# A Minibinder Against a Methanobacteriaceae Polyketide Cyclase/Dehydrase

The target is a polyketide cyclase/dehydrase from Methanobacteriaceae, or possibly one domain of it, and the binder is a helical miniprotein of 91 residues.

Target sequence: MVNINEGAPVLAKAEIEINAYPDKVWSIITDIESWPQWNPDIKEVTLHGDLKPGTHFQWKAGPGKISSVLQNVEPPTLIAWTGKTMGINAIHVWKIETIDGKTIARSEESWDGLLSRAMHGRLQKMLEESLNSGLKYLKIEAEQ

Starting binder: SKYEEAKELAEELIEKFKKTLEKEEMTKKHEKFAKKTYKFLKKIYKKELKVIKKEIEEGKLTDKLLKKYKEEIRDVVEDLIDIAKDEIKNN

Backbone model:
């Protein structure tokens, strides 16, 4: 199981309560090529194979292309991947939990690499905003 | 030296960025974008070279870590060349 890099210069964790069953939330998060349909910050996505560890995908959520590799796919609770773009080495972990009958989606991400070290202050704010926006868009999509 | 290796690589790659974009037909807007990106590259590489120098002085720079830093330098330049070409082509 991969974990975010707790020692990275840029790191954020966020969560949101979603009024939908965990299986529905899982299906939305893991339908990777459909991300642009509900997250306006994501433009292009191509998944190069099945939804399993080791599968590559490419996508855009900003000016650069992100190259990612799936690390964990554990239905319906855990999906994680790495990302490389613009001198950032990312690890992104999604967790879906049921607590007292409520679905909690958690998103955690760490950014290491040259750009993350050089611009950590600015990038920290960007990561926090990205995680919170992604959770809000997921909640909207899942509750429709 | 390990510092000079990293410095020469960074200078070579930053010059590659400049020469690659000079081959493109650019508007004045594109030239401003390219110039800003060039200055940005120089700034972040100066910061990275300071990190490398400090780690050499502290005896912490392994061959593995130097290889990682050199790969990161190359990745940033290559990604920024691609982004700059896309900006010029589409805008």

The site includes a target helix bearing the nonpolar Leu114, Leu115 and Ala118 beside the positively charged Arg117. Target loops contribute Pro63, Gly64, Met86, Gly87, Asp112, Gly113 and Met119. The binder meets this surface with its second and third helices.

All structures and binding changes here are computed predictions, not laboratory measurements. Each round makes one mutation in the best binder so far, called the incumbent, and compares the two.

## Round 1: Glu72→Trp

Glu72→Trp, in the binder's third helix, is predicted to impair binding severely. The glutamate lies against target Gly113 and Leu114 and forms a salt bridge with Arg117. A bulky, neutral indole cannot replace that charge pair and may not fit, although the variant has no reliable bound arrangement to inspect. The starting design remains the incumbent.

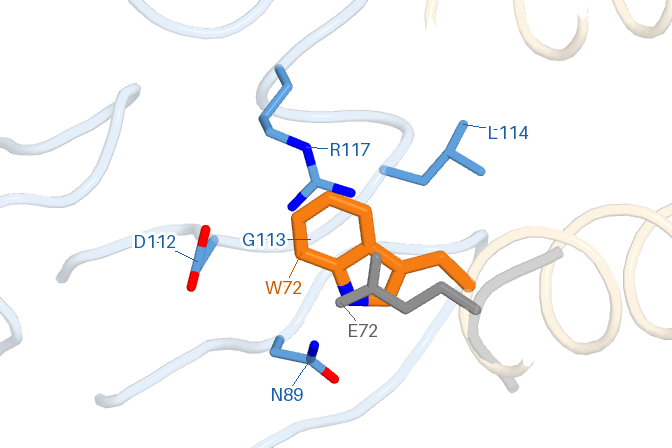
Glu72→Trp is overlaid on the earlier pose, with the old side chain gray, the new one orange, and target Asn89, Asp112, Gly113, Leu114 and Arg117 blue. Each close-up shows one of several predicted models, with close polar atoms joined by dashes; the text counts only contacts that most of the models share.

## Round 2: Phe40→Leu

With Phe40→Leu in the second helix, the binder scores below the incumbent, and the mutation is dropped. The phenyl ring rests against target Leu115 and Met119. Leucine is also hydrophobic but smaller, and may not span those side chains. The variant's placement is too uncertain to confirm this.

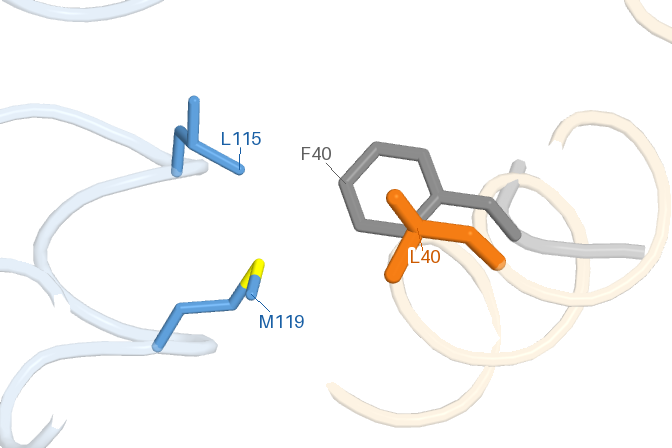
Phe40→Leu is shown with target Leu115 and Met119.

## Round 3: Tyr69→Glu

Tyr69→Glu, in the third helix, is expected to give a much weaker binder. The tyrosine lies against target Arg117, whose flat guanidinium group is a common partner for aromatic rings. Glutamate could in principle pair with arginine, yet no dependable complex emerges, suggesting that opposite charge cannot substitute for the ring. Tyrosine stays.

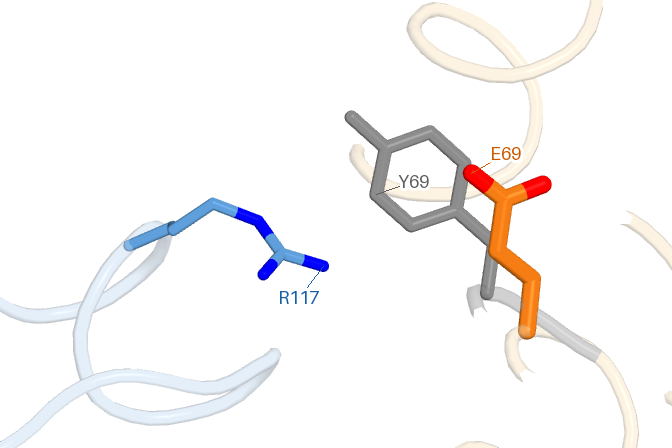
Tyr69→Glu appears beside target Arg117.

## Round 4: Glu72→Gln

The Glu72→Gln variant is far inferior by the score and is set aside. Glutamine has nearly the shape of glutamate but cannot form its salt bridge with target Arg117. The binder again lacks a well-defined placement, so bulk alone seems unlikely to explain this position's sensitivity. Charge probably matters.

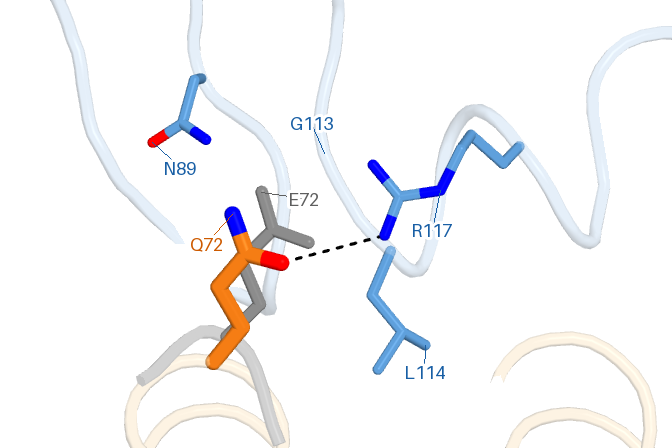
Glu72→Gln is drawn among target Asn89, Gly113, Leu114 and Arg117.

## Round 5: Asp79→Leu

Farther along the third helix, Asp79→Leu is predicted to bind much worse. The aspartate touches target Met86 and hydrogen-bonds to its backbone. Leucine might suit the methionine side chain, but it would leave that backbone group without this polar partner. That is a plausible cost, though the variant cannot be positioned reliably. Aspartate is retained.

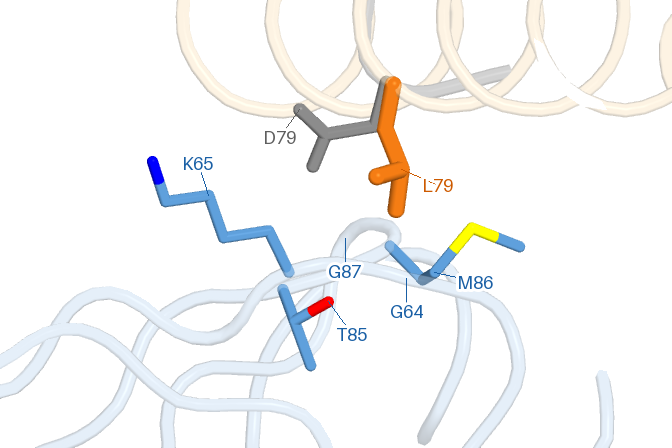
Asp79→Leu is overlaid on the earlier pose near target Gly64, Lys65, Thr85, Met86 and Gly87.

## Round 6: Tyr45→Gln

Tyr45→Gln, in the second helix, leaves predicted binding essentially unchanged. Neither side chain makes lasting contact with the target, which probably explains the tolerance. A salt bridge appears elsewhere, between binder Asp75 and target Lys84, without evident net benefit. The starting design is still the incumbent.

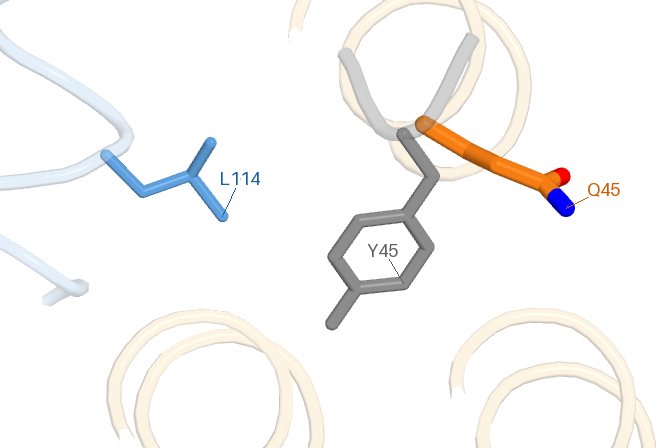
Tyr45→Gln is shown with target Leu114.

## Round 7: Glu48→Asp

Glu48→Asp, also in the second helix, is predicted to impair binding and is not kept. The glutamate contacts target Leu114 and forms a salt bridge with Arg117. Aspartate preserves the charge but is one methylene shorter, so it may reach these partners less well. No trustworthy pose is available to check that inference.

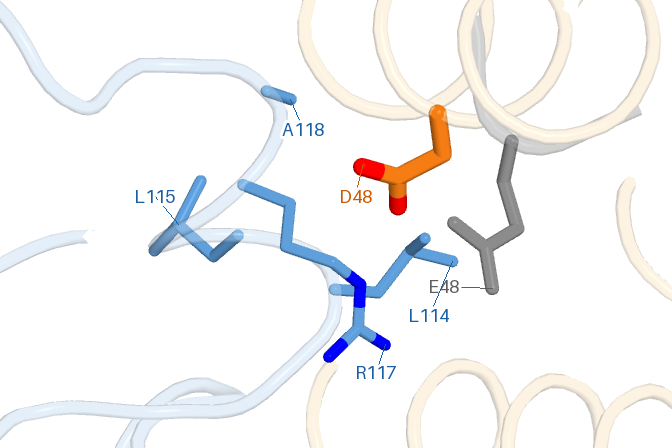
Glu48→Asp appears with target Leu114, Leu115, Arg117 and Ala118.

## Round 8: Glu48→Gln

Glu48→Gln is predicted to improve binding. Glutamine maintains the contact with target Leu114 and exchanges the salt bridge to Arg117 for a hydrogen bond. Together with the aspartate result, this suggests that length matters more than charge here. A neutral amide may also cost less to remove from water beside a leucine. The Gln48 design becomes the incumbent.

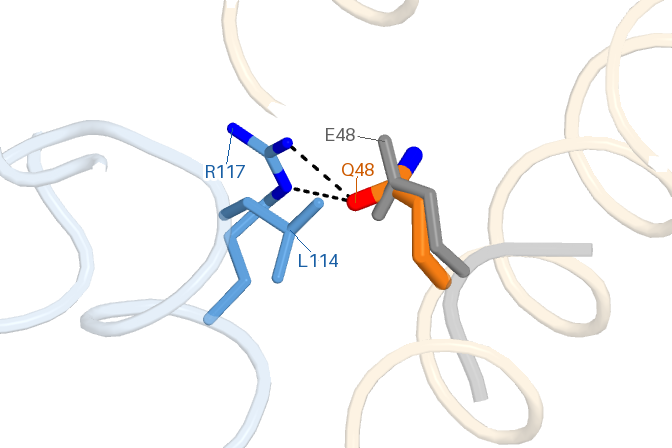
Glu48→Gln is drawn beside target Leu114 and Arg117.

## Round 9: Tyr69→His

Tyr69→His scores far below the new incumbent and is discarded. Histidine is aromatic, but smaller and more polar than the tyrosine that meets target Arg117, and the modelled complex becomes uncertain. As with glutamate, the likely loss is tyrosine's broad ring or its reach.

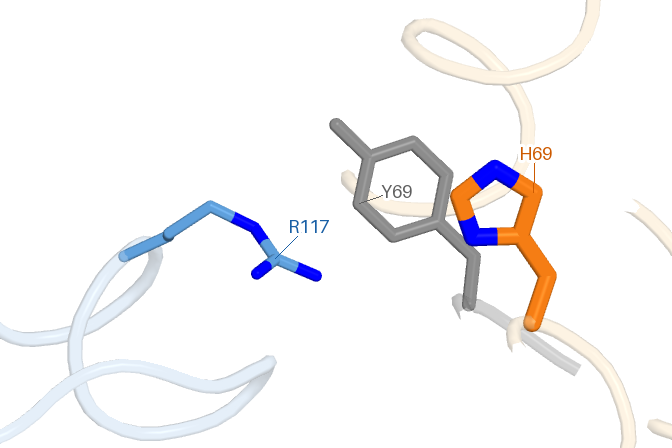
Tyr69→His is shown next to target Arg117.

## Round 10: Glu72→Asp

The Glu72→Asp variant is expected to be a far weaker binder. In the incumbent, Glu72 lies against target Gly113 and Leu114, pairs with Arg117, and hydrogen-bonds to Asn89 and the Leu114 backbone. Aspartate yields no convincing pose, perhaps because its carboxylate falls short of this network. Charge alone appears insufficient, and glutamate stays.

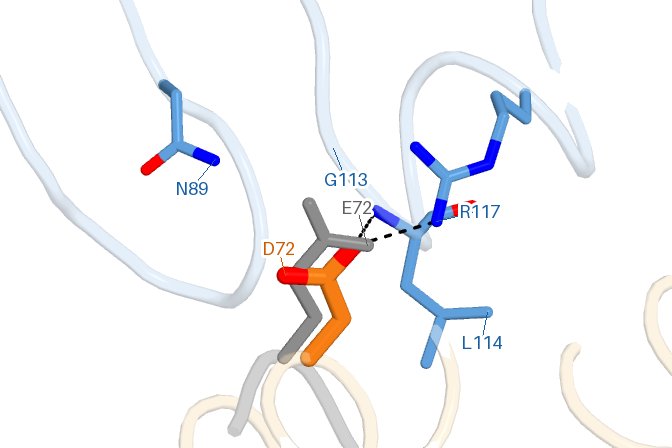
Glu72→Asp appears among target Asn89, Gly113, Leu114 and Arg117.

## Round 11: Phe40→Asn

Phe40→Asn is predicted to bind much worse, so the incumbent stands. A small polar amide replaces the ring that touches target Leu115 and Met119, and the binder's placement becomes doubtful. Leucine gives up size, whereas asparagine gives up both size and hydrophobicity, which may explain the larger decline.

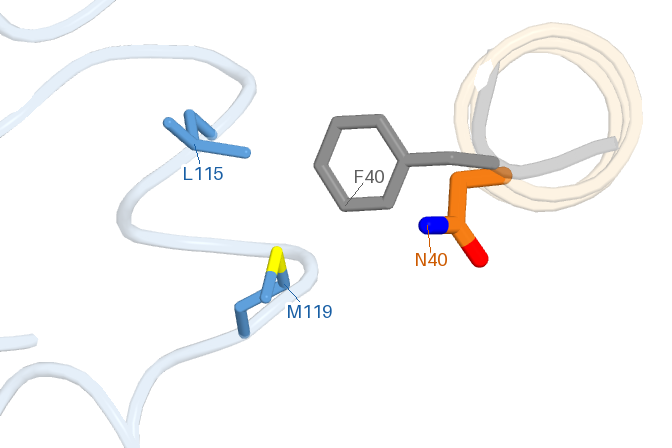
Phe40→Asn is drawn with target Leu115 and Met119.

## Round 12: Glu72→Gln alongside Gln48

Made now in the Gln48 design, Glu72→Gln scores far below the incumbent and is again rejected. An amide could in principle hydrogen-bond to target Asn89 and the Leu114 backbone, but no reliable complex results. The substitutions at this position together suggest a need for both glutamate's length and its charge.

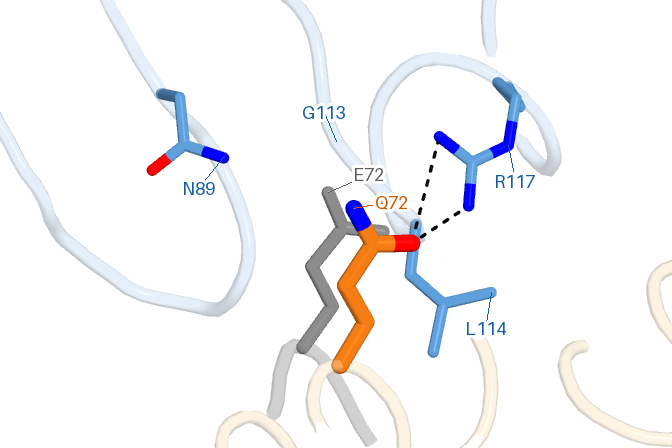
Glu72→Gln is shown near target Asn89, Gly113, Leu114 and Arg117.

## Round 13: Ile83→Leu

Ile83→Leu, late in the third helix, is inferior by the score. Isoleucine touches target Pro63, Gly64 and Met86, whereas its isomer retains only Met86. Elsewhere, binder Val76 gains contact with target Leu114, while binder Glu72 loses both its packing and its backbone hydrogen bond there. Isoleucine's branching seems to fit these loops better, and it is kept.

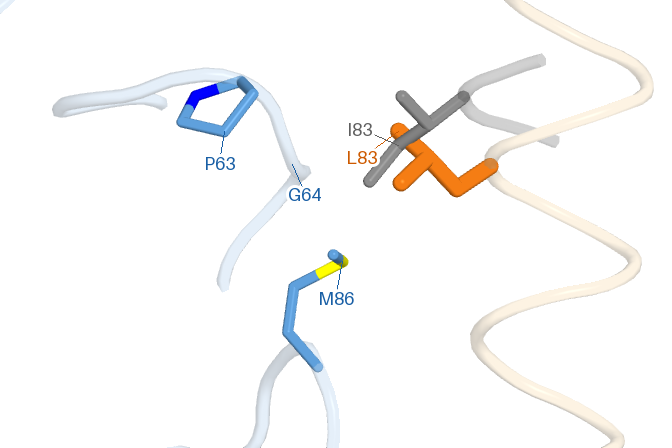
Ile83→Leu appears with target Pro63, Gly64 and Met86.

## Round 14: Asp79→Ala

Asp79→Ala is predicted to impair binding and is not carried forward. Alanine still touches target Met86 but cannot hydrogen-bond to its backbone. Binder Leu80 also loses target Met86, binder Ile44 loses target Leu115, and binder Glu72 loses its bond to the backbone of target Leu114, although binder Val76 now meets that leucine. Since alanine and leucine both lower the score, aspartate's hydrogen bond probably helps seat the helix.

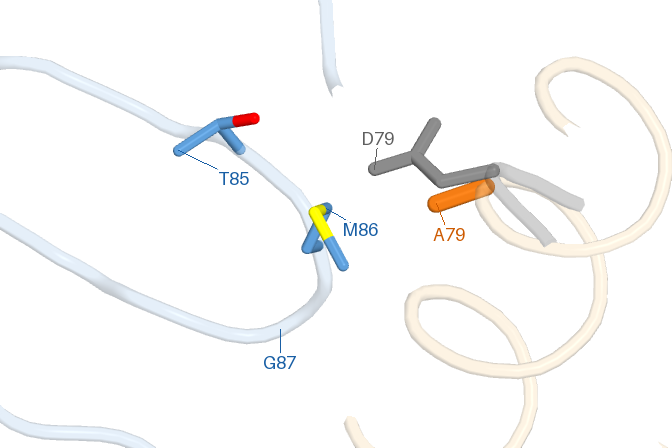
Asp79→Ala is drawn beside target Thr85, Met86 and Gly87.

## Round 15: Ile73→Met

Ile73→Met, in the third helix, is expected to give a much stronger binder. Both side chains contact target Leu114, so the contacts alone do not explain the gain. The longer, more flexible methionine may simply fit the leucine more closely. Met73 joins Gln48 in the new incumbent.

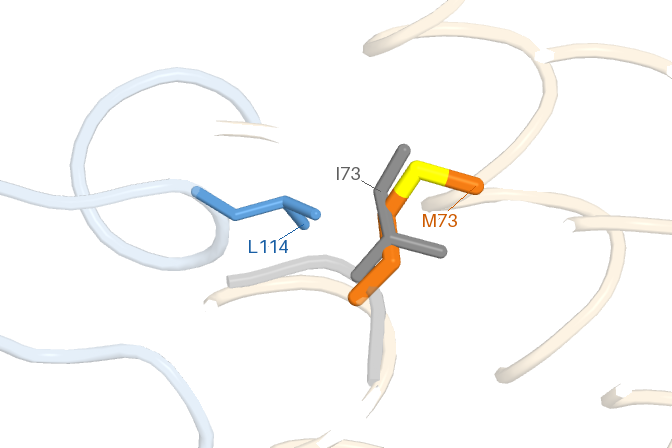
Ile73→Met is shown with target Leu114.

## Round 16: Gln48→Met

Gln48→Met is predicted to improve binding greatly and is adopted. Methionine gives up the hydrogen bond to target Arg117 but reaches Leu115 as well as Leu114. The second helix's other contacts shift too: binder Val51 gains target Leu114, Arg117 and Ala118, while binder Phe40 leaves target Leu115 and Met119, and binder Ile44 leaves target Leu114. A preference for a long, uncharged and ideally nonpolar side chain would account for every variant at position 48.

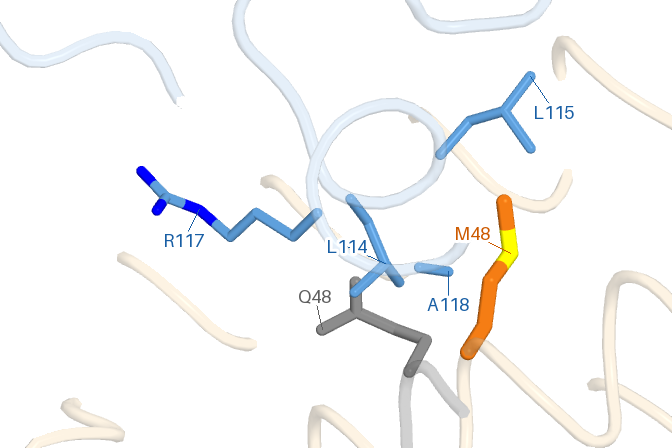
Gln48→Met appears among target Leu114, Leu115, Arg117 and Ala118.

## The design with Glu48→Met and Ile73→Met

The best design of the series differs from the start by Glu48→Met and Ile73→Met, and is predicted to bind far better, with a confidently modelled interface.

Final binder: SKYEEAKELAEELIEKFKKTLEKEEMTKKHEKFAKKTYKFLKKIYKKMLKVIKKEIEEGKLTDKLLKKYKEEMRDVVEDLIDIAKDEIKNN

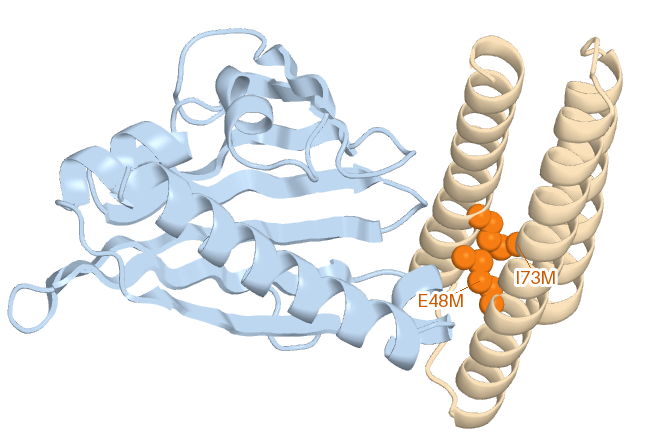
The whole complex shows the target in pale blue and the binder in pale orange, with binder Met48 and Met73 as orange spheres.

## What this target wants from a binder

The predictions favor a hydrophobic enclosure for target Leu114, supplied in the final binder by Met48, Val51, Ile52, Tyr69 and Met73. Binder Ile44 and Met48 cover the neighboring target Leu115. Methionine is the best residue tried at both 48 and 73, even though at 48 it forgoes a polar link to target Arg117. In a second nonpolar patch, binder Val76 and Leu80 meet target Met86, and the β-branched Ile83 meets target Pro63 and Gly64.

Around these patches, the predictions favor precisely placed polar groups. Binder Glu72 and Asp79 hydrogen-bond to the target backbone at Leu114 and Met86, respectively. Binder Tyr69 hydrogen-bonds to target Arg117, and binder Lys68 pairs with target Asp112. Glu72 has no salt bridge to Arg117 in the final complex, so its value may lie as much in its backbone bond.

By these predictions, the changes to avoid are shortening, neutralizing or enlarging Glu72, replacing Tyr69 with a smaller polar residue, removing the hydrogen-bonding group of Asp79, moving the branch of Ile83, and placing an acid at 48. Phenylalanine is also preferred to smaller residues at 40 in the earlier designs, although it no longer contacts the target in the final one.